Biochemist: The target is the C2 domain of 1-phosphatidylinositol 4,5-bisphosphate phosphodiesterase epsilon-1 from Caenorhabditis elegans.

Target sequence: LLYNKFLPLSKDIAGHSALLLNLTIISGQHVYPNTHYASLYVEIEVIGIHNDCVREKSKVVQRNSVNPIWNHTTQLRIACVDLAFLRIAVCDSGQNGRVVAHRVVPVKCIRPGFRHLPLRTPTNLPI

Starting nanobody: DVQLQASGGGSVQAGGSLRLSCVASQNVSTFLYVGWYRQVPGSQRERVALILDEYINYAGSVEGRFTISRDNAKNSIYLQMNNLKPEDSAVYYCRARDRNSYWGQGTQVTVSS

Structural biologist: All structures and binding outcomes here are computed predictions, not measurements.

Biochemist: Numbering each chain sequentially, the first trial changes binder Leu52 to Tyr and Arg97 to Pro. What happens?

Structural biologist: Leu52, in CDR2, rests against target Phe85 and Val104. Arg97, in CDR3, forms a salt bridge with target Glu45, close to the target's like-charged Arg55 and Arg87. Predicted affinity falls sharply, so the starting design remains the parent. No reliable binding pose emerges. Tyrosine may crowd the hydrophobic patch, while proline removes a charge pair and restricts the backbone, but their effects can't be separated.

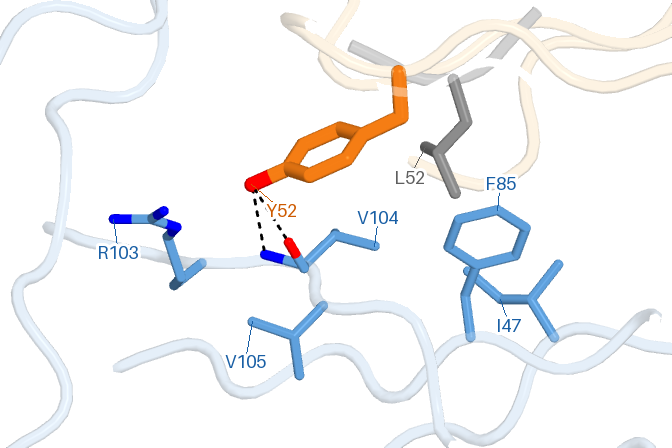
Binder Leu52 to Tyr near target Ile47, Phe85 and Val104, with the old side chain gray, the new one orange and target residues blue. Dashes in these pictures mark polar contacts in a single prediction; the text follows the consensus of the predictions, so the two can differ.

Biochemist: What about binder Tyr33 to Met?

Structural biologist: Tyr33, in CDR1, lies against target Ile47. The mutation is expected to hurt. Methionine only grazes Ile47, and binder Leu50 and Asn57 lose contact with target Phe85 and Leu83, respectively. Binder Leu52 reaches target Ile47 and binder Tyr55 reaches target Val104, but this rearranged packing apparently doesn't compensate.

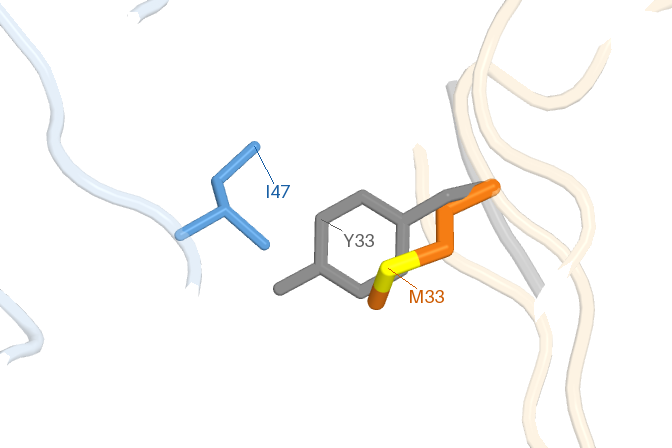
Binder Tyr33 to Met beside target Ile47.

Biochemist: And Asp98 to Asn, in the binder's CDR3?

Structural biologist: Asp98 makes only glancing contact with target Arg55. Computed binding goes down. Asparagine is just as peripheral, but binder Gln44 leaves target His50 and binder Asp53 loses its hydrogen bond to target Asn124, despite extra packing by binder Leu52 and Tyr55. The negative charge may be useful near the target's arginines, even without a salt bridge.

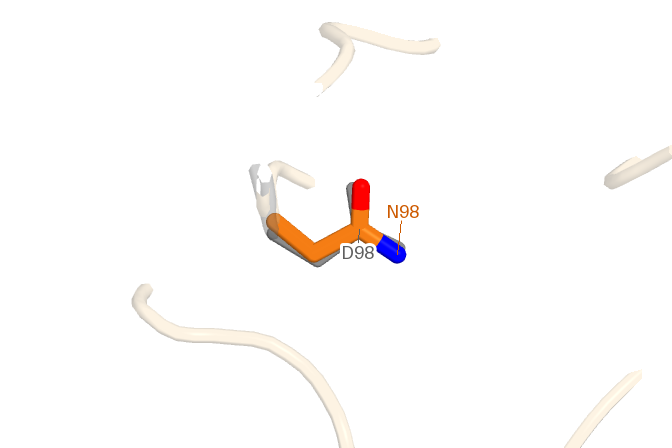
Binder Asp98 to Asn, with no target residue near enough to show.

Biochemist: Next come two binder mutations in CDR2, Glu54 to Asp and Tyr55 to Arg.

Structural biologist: Glu54 forms a salt bridge with target Arg120, and Tyr55 sits against target Phe85 and Pro106. Predicted affinity is far lower, and the complex has no dependable arrangement. Aspartate shortens the acid's reach, while arginine brings charge to a nonpolar surface. Either could be responsible.

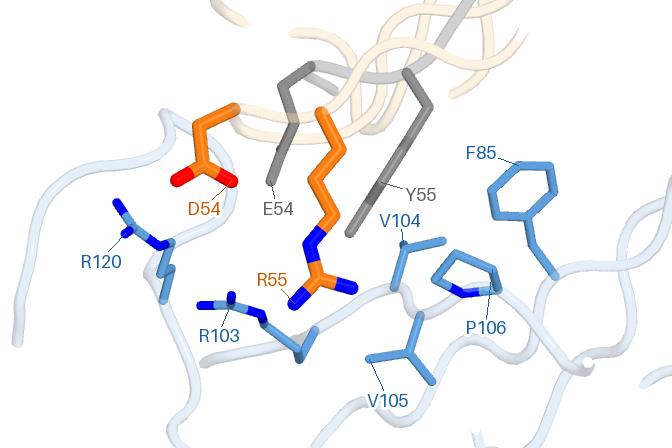
Binder Glu54 to Asp and Tyr55 to Arg near target Phe85, Pro106 and Arg120.

Biochemist: What does binder Tyr55 to Arg do alone?

Structural biologist: It replaces the ring on target Phe85 and Pro106 while keeping binder Glu54. This is predicted to impair binding severely, again with no trustworthy pose. The arginine is therefore enough to cause a large loss, probably because its charged tip suits that hydrophobic patch poorly.

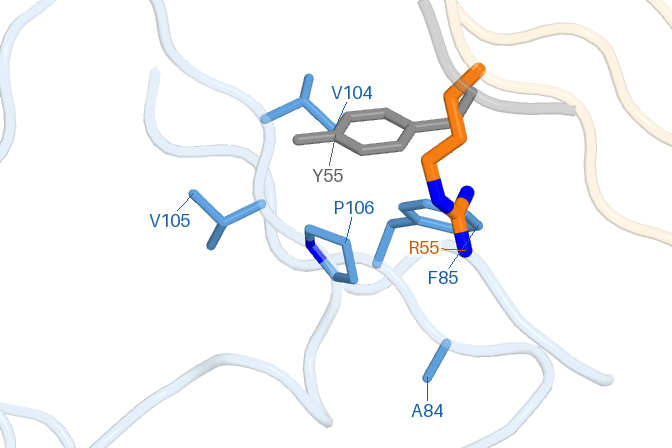
Binder Tyr55 to Arg, overlaid on the parent's pose, near target Phe85, Val104 and Pro106.

Biochemist: How does binder Tyr33 to His fare?

Structural biologist: The parent's tyrosine touches target Ile47. Computed binding drops steeply, and the binder can't be placed with confidence. A smaller, more polar ring may be a poor partner for isoleucine, though there are no contacts to explain so large a loss.

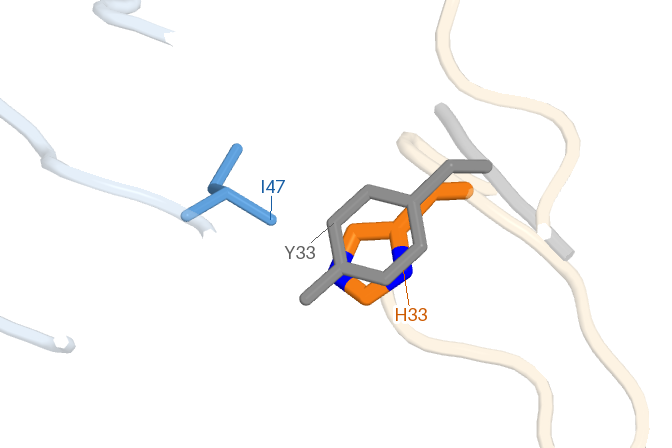
Binder Tyr33 to His next to target Ile47.

Biochemist: Suppose the binder changes Leu32 to Ile and Glu54 to Asp.

Structural biologist: Leu32, in CDR1, leans on target Arg87, and Glu54 pairs with target Arg120. Predicted affinity falls a long way. Ile32 still meets Arg87, but Asp54 scarcely reaches Arg120. Binder Gln44, Leu50 and Asn57 also lose packing, while Leu52 gains some. The shorter acid's broken salt bridge is a plausible cause, although this trial doesn't isolate it.

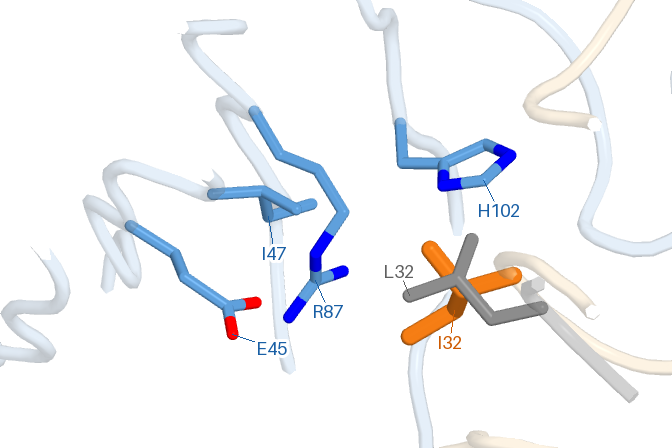
Binder Leu32 to Ile among target Glu45, Ile47, Arg87 and His102.

Biochemist: And binder Leu32 to Glu with Tyr33 to Leu?

Structural biologist: These neighbours contact target Arg87 and Ile47, respectively. The pair is expected to hurt badly, and no convincing pose results. Glutamate could in principle pair with Arg87, but target Glu45 is also nearby and might repel it. Losing the tyrosine ring could contribute too.

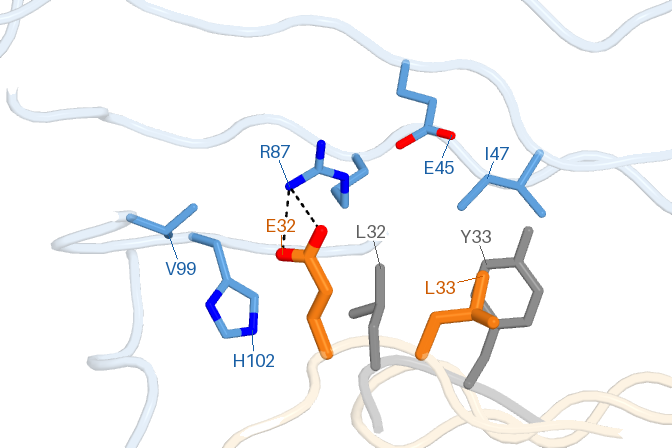
Binder Leu32 to Glu and Tyr33 to Leu near target Glu45, Ile47 and Arg87.

Biochemist: Next is binder Asp53 to Glu with Arg99 to Gln.

Structural biologist: Asp53, in CDR2, touches target Val104 and hydrogen-bonds to target Asn124. Arg99, in CDR3, hydrogen-bonds through its backbone to target Arg55, and also bonds to the backbone of target Asn96. Predicted affinity rises, and this becomes the parent. Glu53 lies against Val104 and Asn124 and gains a salt bridge to target Arg120. Gln99 only brushes target Arg55, Arg87 and Val99. The longer acid's reach may help, as may removing a positive charge near the target's arginines, but neither mutation can take sole credit.

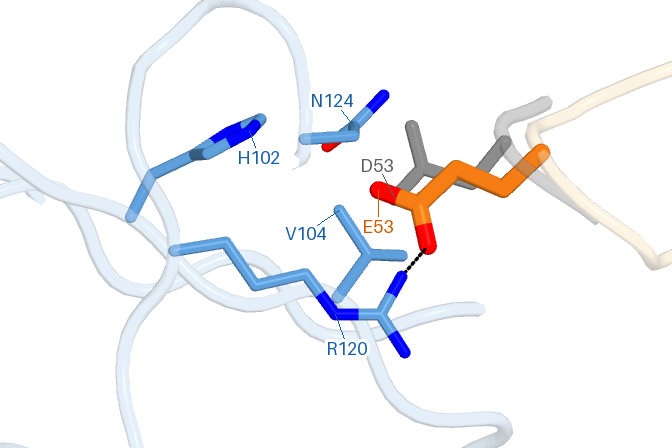
Binder Asp53 to Glu with target His102, Val104, Arg120 and Asn124.

Biochemist: On that parent, what does binder Glu54 to Tyr do?

Structural biologist: Glu54 now shares target Arg120 with binder Glu53. Computed binding goes down sharply. Tyrosine finds no stable contact, and Glu53 loses both its salt bridge and its packing on target Asn124, hydrogen-bonding to target His102 instead. Leaving Arg120 without either acidic partner probably accounts for the loss.

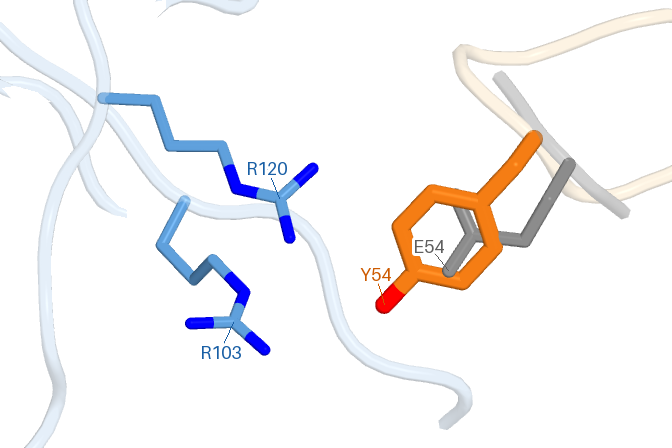
Binder Glu54 to Tyr near target Arg103 and Arg120.

Biochemist: What about binder Leu52 to Ile?

Structural biologist: Leucine sits on target Phe85 and Val104. The mutation is predicted to improve binding and is carried forward. Isoleucine touches the same residues, so the contacts don't explain the gain. Branching closer to the backbone may simply fit this spot better.

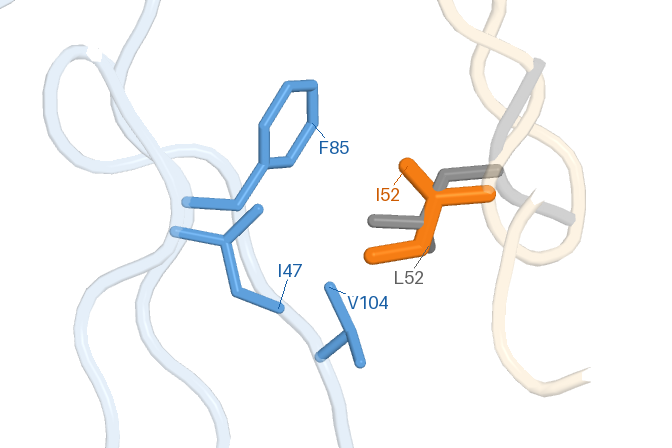
Binder Leu52 to Ile beside target Ile47, Phe85 and Val104.

Biochemist: Then binder Tyr33 to Leu together with Tyr55 to Leu?

Structural biologist: Tyr33 meets target Ile47, while Tyr55 covers target Phe85 and Pro106. Predicted affinity is much lower. Leu55 keeps both partners, but Leu33 hardly reaches Ile47. Binder Glu53 trades its salt bridge with target Arg120 for a hydrogen bond to target His102, and binder Asn57 comes off target Leu83. The smaller side chains may seat the binder differently, though which matters more is unclear.

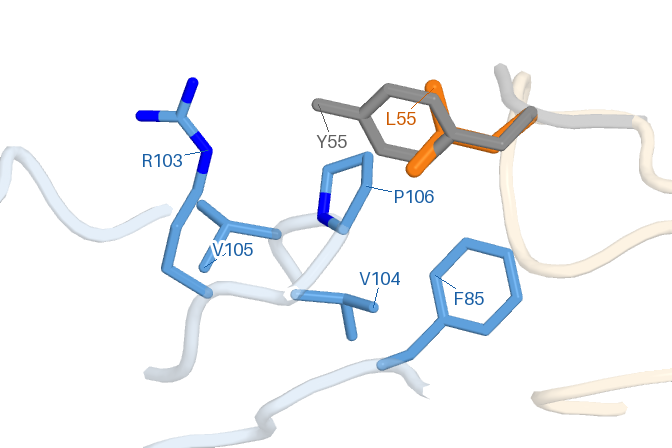
Binder Tyr55 to Leu near target Phe85, Val104 and Pro106.

Biochemist: How about binder Ile52 to Trp?

Structural biologist: Ile52 nestles against target Phe85 and Val104. Predicted affinity falls steeply, leaving no well-defined pose. Tryptophan is probably too bulky. That would fit the earlier loss in the pair containing Tyr52, and suggests that shape matters here as well as hydrophobicity.

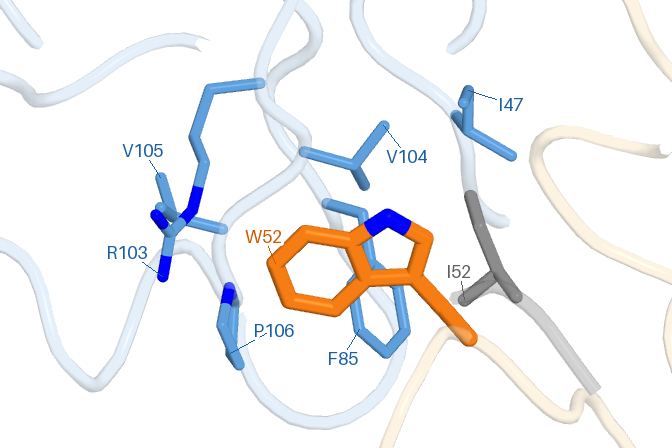
Binder Ile52 to Trp among target Ile47, Phe85, Val104 and Pro106.

Biochemist: The next trial changes binder Leu50 to Ser and Tyr58 to Arg.

Structural biologist: Both are in CDR2, where Leu50 contacts target Phe85 and Tyr58 just skims target Leu83. Together they are predicted to impair binding greatly, and the binder's placement becomes uncertain. Serine would remove nonpolar cover from Phe85 and arginine would add charge near Leu83, so both might contribute.

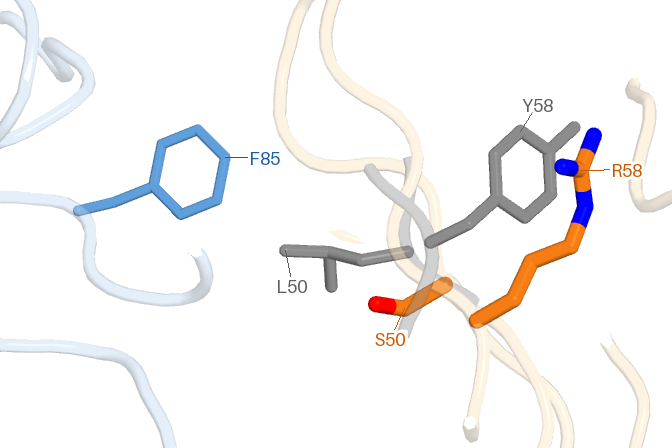
Binder Leu50 to Ser and Tyr58 to Arg with target Phe85.

Biochemist: What happens with binder Tyr33 to Asp and Asn57 to Ser?

Structural biologist: Tyr33 rests on target Ile47. Asn57, in CDR2, hydrogen-bonds to the backbone of target Asp82 and touches target Leu83 and Phe85. Computed binding is about unchanged, and the parent stays. Asp33 has no lasting contact, and Ser57 keeps only Phe85. However, binder Tyr55 gains target Val104, and binder Arg97 is no longer close to target Arg87. Reduced repulsion might offset the lost contacts. Tyr33 evidently isn't indispensable in this setting.

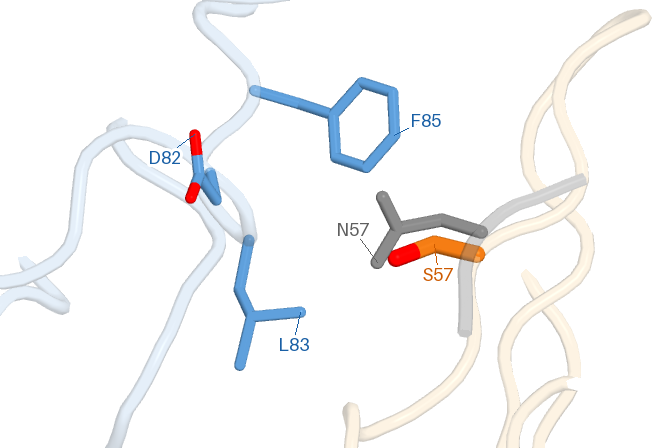
Binder Asn57 to Ser near target Asp82, Leu83 and Phe85.

Biochemist: And binder Leu32 to Phe with Asn100 to Gly?

Structural biologist: Leu32 lies against target Arg87, while Asn100, in CDR3, has no consistent partner. Predicted affinity is higher, and both mutations enter the parent. Phe32 spans target Arg87 and His102, and Gly100 stays out of steady contact. Binder Glu53 adds a hydrogen bond to His102, and binder Gln99 now packs against target Val99 and hydrogen-bonds to its backbone. Binder Tyr33 loses its packing on target Ile47, as Glu53 does on target Asn124. The broad ring plausibly suits the flat arginine and histidine groups, but glycine could also help by letting CDR3 settle.

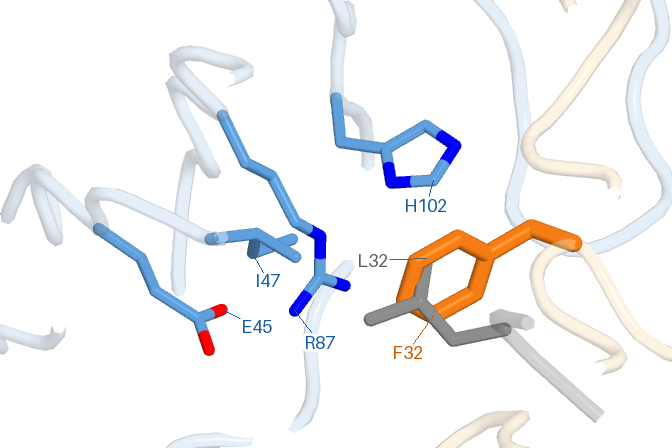
Binder Leu32 to Phe among target Glu45, Ile47, Arg87 and His102.

Biochemist: What about binder Leu50 to Phe and Gln99 to Ile?

Structural biologist: Leu50 touches target Phe85, and Gln99 has that packing and hydrogen bond with target Val99. Computed binding goes down a great deal. The pose shifts, leaving Phe50 without a stable contact. Ile99 still touches Val99, but its side chain can't hydrogen-bond. The binder's framework Arg47 moves its bond from the backbone of target Leu83 to that of Gly48, while binder Gln44 leaves target His50 and binder Glu53 loses its bond to target His102. Extra bulk at binder position 50, the missing amide at 99, or both may dislodge the binder.

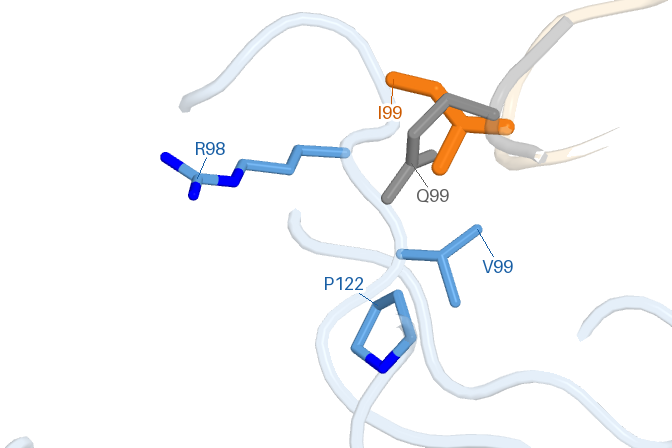
Binder Gln99 to Ile near target Arg98, Val99 and Pro122.

Biochemist: And binder Tyr58 to Arg by itself?

Structural biologist: Tyr58 has only marginal contact with target Leu83. The mutation is expected to hurt, so it isn't kept. Arginine is equally marginal, and binder Phe32, Tyr33 and Arg47 actually gain packing, so the contacts don't explain the decline. It is milder than when paired with Leu50 to Ser, hinting that the serine contributes there, although the parents differ.

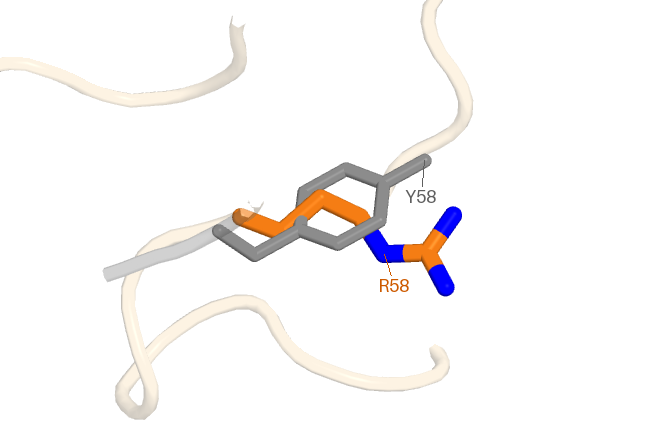
Binder Tyr58 to Arg, with no target residue near enough to show.

Biochemist: Which design comes out best overall?

Structural biologist: The one carrying Leu32 to Phe, Leu52 to Ile, Asp53 to Glu, Arg99 to Gln and Asn100 to Gly. Its predicted affinity is far higher than the starting nanobody's, and its interface is modelled with confidence.

Final sequence: DVQLQASGGGSVQAGGSLRLSCVASQNVSTFFYVGWYRQVPGSQRERVALIIEEYINYAGSVEGRFTISRDNAKNSIYLQMNNLKPEDSAVYYCRARDQGSYWGQGTQVTVSS

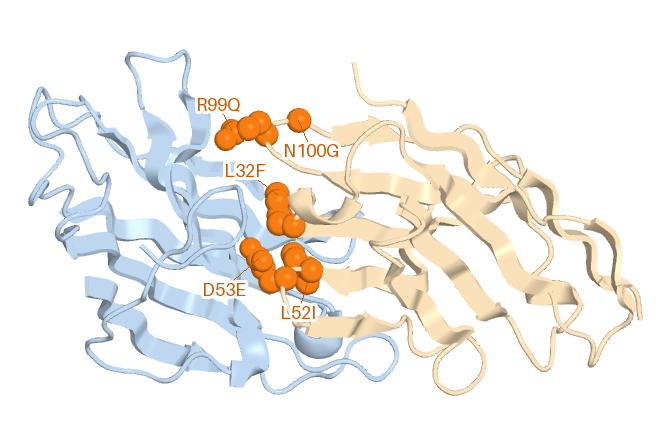
The whole final complex, with the target pale blue, the binder pale orange and side chains that differ from the start as orange spheres.

Biochemist: So what does this target want from a binder?

Structural biologist: The predictions favor close nonpolar packing around target Phe85, extending to Ile47, Val104 and Pro106. The binder supplies it with Leu50, a compact branched Ile52 and an aromatic Tyr55. Beside that patch, they favor glutamates at binder positions 53 and 54, both long enough to reach target Arg120. They also favor binder Phe32 against target Arg87 and His102, and a neutral binder Gln99 bonding to the backbone of target Val99, though these two, like Glu53, arrive only in paired mutations.

The best design also keeps binder Arg47 and Asn57 bonded to the target's backbone, binder Gln44 against target His50, and binder Arg97 paired with target Glu45.

On the binder, the predictions argue against large rings at 52, arginine at 55 or 58, replacing Glu54 and neutralizing Asp98. Both pairs that alter Leu50 also fare poorly. Position 33 needs caution: methionine or histidine alone lowers predicted affinity, yet aspartate is tolerated alongside Ser57.